Student: How does this nanobody sit on its target, a bacterial thioredoxin-like fold domain-containing protein?

Target: MDKKKLKIEVYLAPTCPSWPELEQNLRTALESEGVLAEIIVERISPEEAKRRSLKGSPTLIINGEEFQPLEEGNWG

Starting nanobody: QVQLQESGGGLVQAGGSLRLSCAASGRTSSLAGMGWFRQAPGKEREFVAAINSSGSSTKYVDSVKGRFTISRDNSKNTVYLEMNSLKPEDTAVYYCGATPVKLRSYDYDDLYSYWGQGTQVTVSS

Folding the sequences together gives this model.
Amino acid sequence: MDKKKLKIEVYLAPTCPSWPELEQNLRTALESEGVLAEIIVERISPEEAKRRSLKGSPTLIINGEEFQPLEEGNWG
Amino acid sequence: QVQLQESGGGLVQAGGSLRLSCAASGRTSSLAGMGWFRQAPGKEREFVAAINSSGSSTKYVDSVKGRFTISRDNSKNTVYLEMNSLKPEDTAVYYCGATPVKLRSYDYDDLYSYWGQGTQVTVSS
């Protein structure tokens, strides 16, 4: 089994402005580490975020493990 | 690293049809999706249609459902928008956008990283 491609899920509030900068930072980090990744992005409503127990926007989930970004936001 | 070029716009009578093309060049293997947006004078750019890299998933804005069809030809790295039953309200500059990330929210233009220069579609009454 070779070294794995990461699965990175990014969840954003409908109005969250963070994605362009976050995308650039993610790509830079992945290139720097030599890591392949599939990046999946979804904007979700506050109601759906509550159903999924998402704490704030943006939320990153890497291979099923949730990470807070360096800059915390709320869902709203 | 990806360039997009739209073509196929023009002047057409209401009820007519046009086919837009968006040819992608450069590092196209990194793309996960492509879409069409449009901007009428004095209005915000709005989502029209999107398709993922495999062609297995499409999305349309409600106002064009049943009239517009998005498709792709991966051998040519080209995405098409077949526009039928055109209305004056469809008059706009149509932009092709592309993204290297998988989107489950295809209708947000700030999730697209590459853009073409646009092609004018004018529908006369």

Tutor: Every structure and outcome here is computed, not measured. With each chain numbered sequentially, the nanobody's CDR3 lies along a target strand, where Lys102 and Arg104 make backbone hydrogen bonds to target Ile39 and Val41. Its Val101 and Leu111 cover target Trp19 and Val41, while Lys102 and Asp110 form salt bridges with target Glu38 and Arg43, respectively.

Student: What does the CDR3 replacement p.Leu103Glu do?

Tutor: It ranks far worse. Leu103 only grazes target Val41, yet glutamate leaves no reliable pose. The leucine may support the loop's shape, which a charged side chain could disturb.

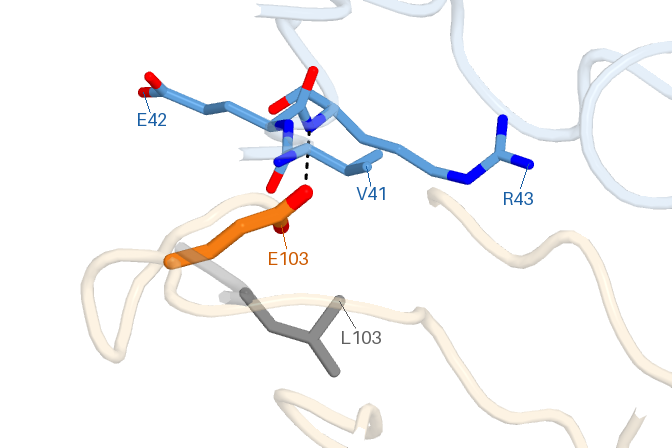
p.Leu103Glu near target Val41, Glu42 and Arg43, with the old side chain gray, the new one orange and target residues blue. Here and below, any dashes link polar atoms that lie close in one sampled model; the description keeps to bonds found in a majority of the models.

Student: And p.Lys102Met/p.Ser105His?

Tutor: Predicted affinity falls, and the pose becomes uncertain. Methionine cannot keep the salt bridge to target Glu38, and histidine may crowd target Arg43, whose backbone Ser105 hydrogen-bonds. Either could be responsible.

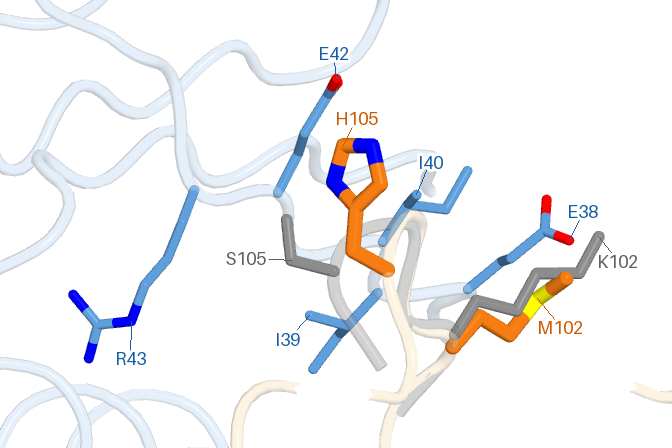
p.Lys102Met/p.Ser105His with target Glu38, Ile40, Glu42 and Arg43.

Student: What about p.Ala32Glu/p.Ser105Asn?

Tutor: This variant ranks better and becomes the parent sequence. Asn105 retains serine's contacts with target Arg43 and also packs against target Glu42. That extra reach may help, but CDR1 position 32 changes too, though neither residue there steadily touches the target.

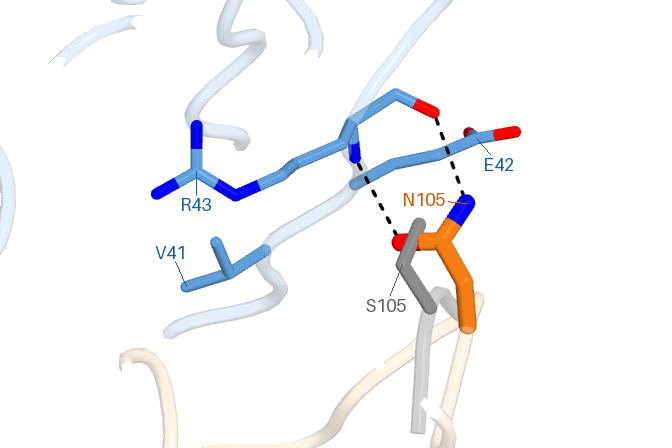
p.Ser105Asn beside target Val41, Glu42 and Arg43.

Student: How does p.Lys102Met/p.Arg104Gln fare?

Tutor: It is computed to be unfavorable. Packing and backbone hydrogen bonds survive, but the salt bridge to target Glu38 disappears. Removing two positive charges beside a strand carrying Glu38 and Glu42 plausibly weakens the attraction.

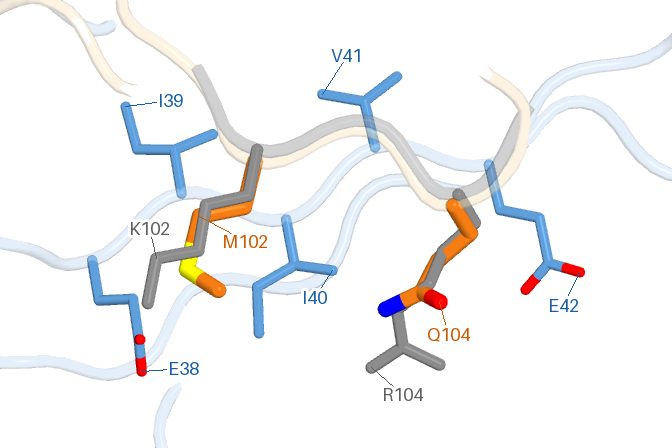
p.Lys102Met/p.Arg104Gln along target Glu38 through Glu42.

Student: What happens with p.Pro100Arg?

Tutor: Predicted affinity is essentially unchanged, so the parent sequence stays. Arginine keeps proline's contacts with Arg27 on the target helix and adds a salt bridge to target Glu23. Its positive charge also sits near Arg27, perhaps cancelling the gain.

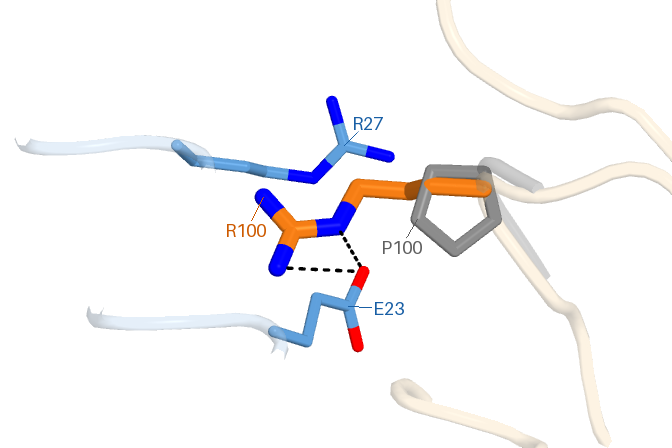
p.Pro100Arg beside target Glu23 and Arg27.

Student: And p.Leu111Phe?

Tutor: Predicted affinity rises, and this replacement is carried forward. Phenylalanine keeps leucine's packing against target Trp19, Val41 and Arg43 and also reaches target Leu12. The larger ring probably fills this mostly hydrophobic patch more completely.

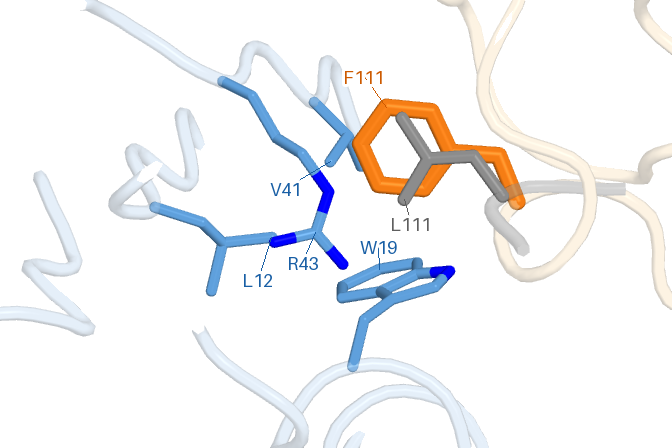
p.Leu111Phe among target Leu12, Trp19, Val41 and Arg43.

Student: What comes of p.Lys102Tyr/p.Asp110Trp/p.Ser113His?

Tutor: The variant ranks far worse and has no dependable pose. Bulky rings replace the nanobody's salt-bridge partners for target Glu38 and Arg43 and its hydrogen-bond partner for target Glu23. Their separate costs are unknown.

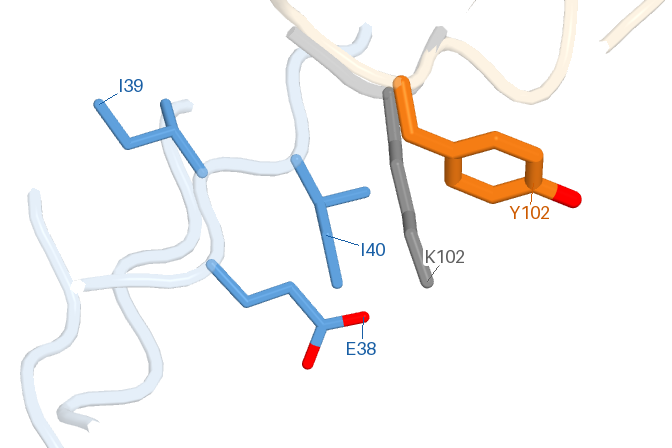
p.Lys102Tyr near target Glu38, Ile39 and Ile40, with the variant laid onto the parent's pose.

Student: How about p.Pro100Leu/p.Arg104Lys?

Tutor: It ranks about level with the parent sequence and is not kept. Leu100 loses proline's packing on target Glu23 but stays against target Arg27, adding a backbone hydrogen bond. Lys104 preserves arginine's charge and its contacts with target Ile40, Val41 and Glu42, suggesting that either basic residue fits.

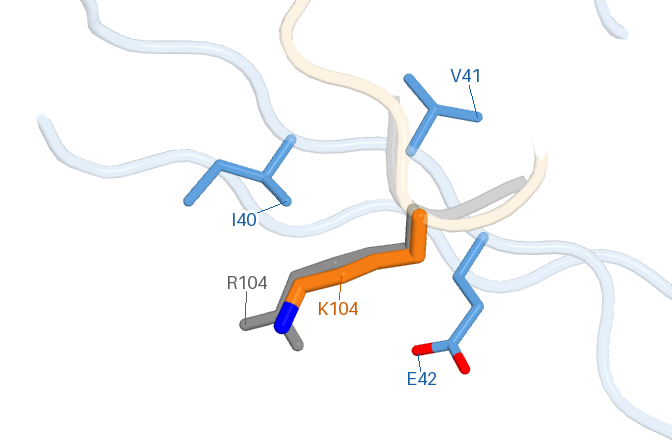
p.Arg104Lys beside target Ile40, Val41 and Glu42.

Student: And p.Lys102Arg/p.Leu103Ile/p.Asp110Ser?

Tutor: Predicted affinity falls sharply. Arg102 reproduces lysine's contacts, Ile103 still just brushes target Val41, and Phe111 gains packing on target Glu42. The visible loss is at target Arg43, where Ser110 offers a hydrogen bond in place of a salt bridge. Isoleucine's branching near the backbone might also strain the loop.

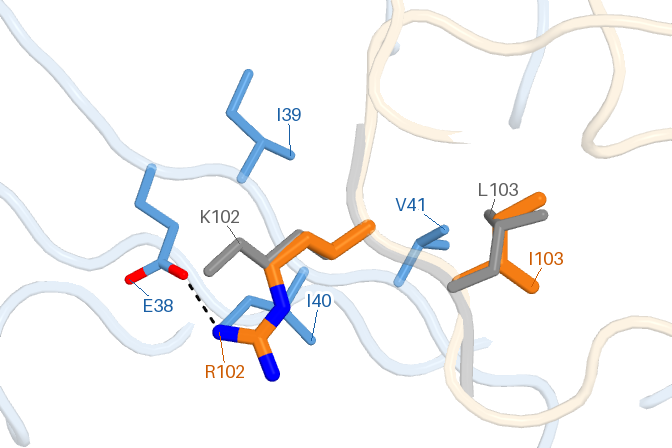
p.Lys102Arg/p.Leu103Ile along target Glu38 through Val41.

Student: What does p.Lys102Ala/p.Phe111Tyr/p.Ser113Thr give?

Tutor: It is computed to be strongly unfavorable. Ala102 loses target Glu38. Tyr111 hydrogen-bonds to the backbone of target Arg43 but leaves target Leu12 and Trp19, perhaps because its hydroxyl suits that greasy patch poorly. Thr113 keeps the bond to target Glu23, and Asp110 gains packing on target Pro20, so positions 102 and 111 are the likelier causes.

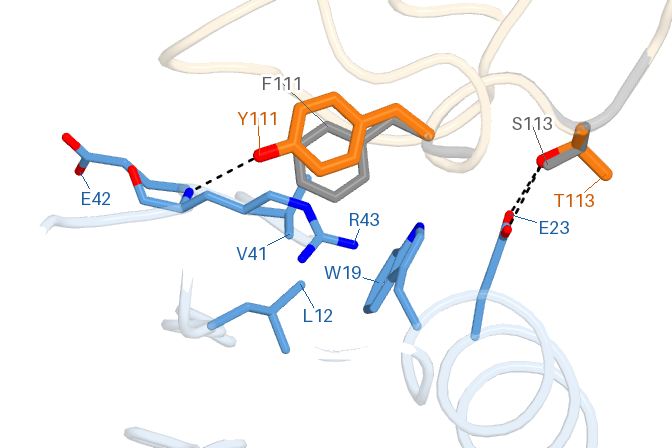
p.Phe111Tyr/p.Ser113Thr with target Leu12, Trp19, Glu23 and Arg43.

Student: What about p.Gly33Ala/p.Thr99Ser/p.Pro100Leu?

Tutor: These together are computed to be favorable, giving a new parent sequence. The contacts don't explain why: positions 33 in CDR1 and 99 in CDR3 make no lasting target contact before or after, and Leu100 packs on target Arg27 while losing Glu23. A subtle change in loop shape is possible.

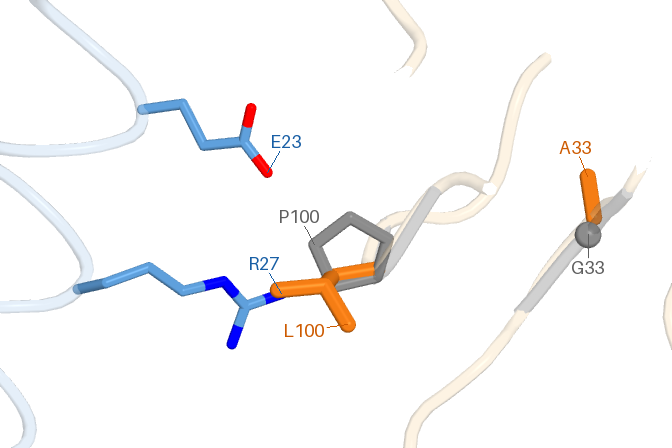
p.Gly33Ala/p.Pro100Leu with target Glu23 and Arg27.

Student: And p.Lys102Tyr/p.Phe111Leu?

Tutor: The pair ranks much worse. Tyr102 keeps the backbone hydrogen bonds but loses target Glu38, while Leu111 no longer reaches target Leu12. This undoes an earlier gain, and the missing salt bridge probably adds to the cost.

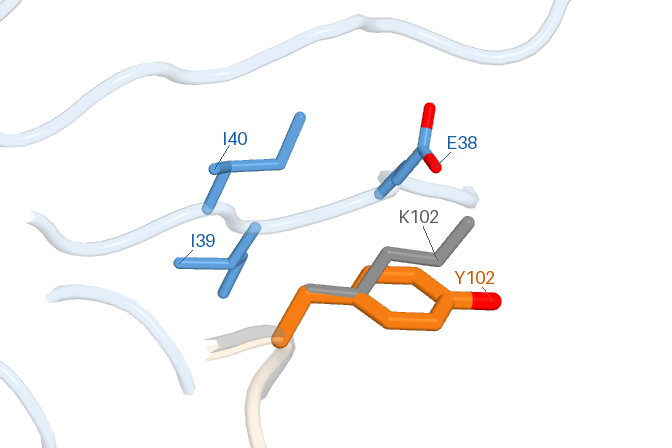
p.Lys102Tyr beside target Glu38, Ile39 and Ile40.

Student: How does p.Leu103Asp/p.Phe111Leu compare?

Tutor: Predicted affinity falls steeply, with no credible pose. Leu111 is compatible with a pose in earlier designs, so suspicion rests on Asp103, which echoes glutamate at that position.

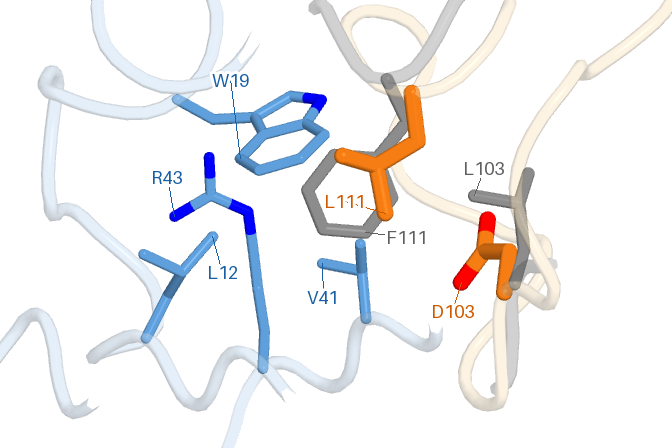
p.Leu103Asp/p.Phe111Leu with target Leu12, Trp19, Val41 and Arg43.

Student: What happens with p.Leu100Lys/p.Tyr108Trp?

Tutor: This is computed to be very unfavorable, and the pose is unresolved. In the parent sequence, Leu100 packs on target Arg27 and Tyr108 on target Arg43. Since arginine is tolerated at 100 in an earlier parent, the bulkier Trp108 seems the likelier problem, though it is not isolated.

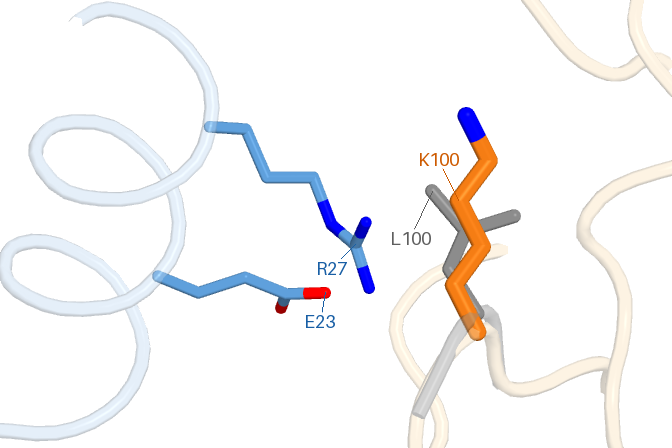
p.Leu100Lys near target Glu23 and Arg27.

Student: And p.Leu103Tyr?

Tutor: It ranks far worse, again without a reliable pose. Tyrosine is uncharged, so charge alone cannot explain this position's sensitivity. Leucine's slight contact with target Val41 explains little either; its size and shape may be what hold the loop in place.

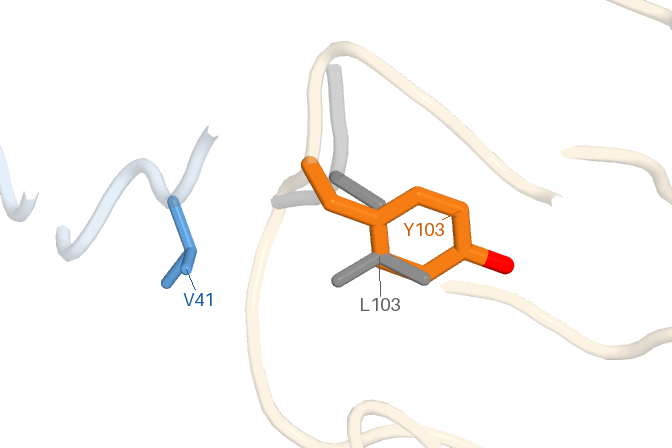
p.Leu103Tyr near target Val41.

Student: What does p.Tyr108Thr do?

Tutor: Predicted affinity drops greatly. Tyrosine packs against target Arg43, whereas the short threonine hardly reaches it. An aromatic ring probably gives that long side chain a broad surface to rest on.

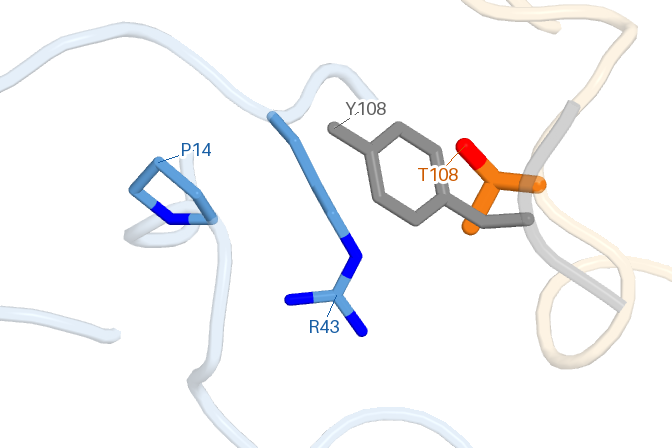
p.Tyr108Thr with target Pro14 and Arg43.

Student: Which design comes out best overall?

Tutor: The one carrying p.Ala32Glu/p.Gly33Ala/p.Thr99Ser/p.Pro100Leu/p.Ser105Asn/p.Leu111Phe. It ranks far better than the start, with moderate confidence in its predicted interface.

Final nanobody: QVQLQESGGGLVQAGGSLRLSCAASGRTSSLEAMGWFRQAPGKEREFVAAINSSGSSTKYVDSVKGRFTISRDNSKNTVYLEMNSLKPEDTAVYYCGASLVKLRNYDYDDFYSYWGQGTQVTVSS

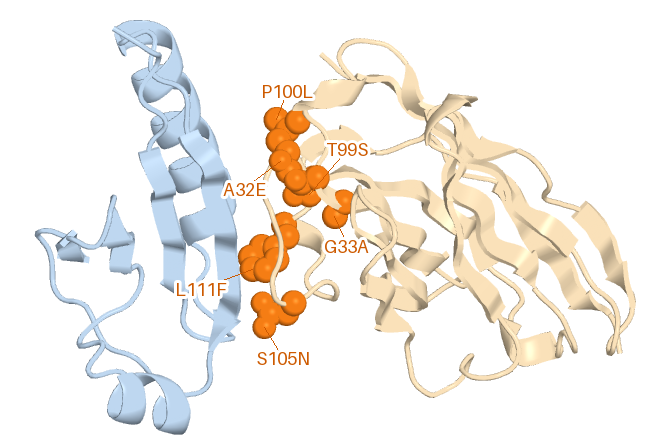
The final complex, with the target pale blue, the nanobody pale orange and side chains that differ from the start as orange spheres.

Student: So what does this target want from a binder?

Tutor: The predictions favor a CDR3 that pairs its backbone with target Ile39 and Val41, with positive side chains at 102 and 104 near target Glu38 and Glu42. They favor hydrophobic cover of target Trp19 and Val41 by Val101 and Phe111, whose ring also reaches target Leu12. Target Arg43 is best surrounded by a small amide at 105, tyrosine at 108 and an acid at 110, while the hydroxyl of Ser113 serves target Glu23. Position 100 is more permissive.

They argue against replacing Leu103, despite its slight contact, and against shrinking Tyr108 or Phe111. Giving up either salt bridge also looks costly, though that evidence comes only from combined replacements.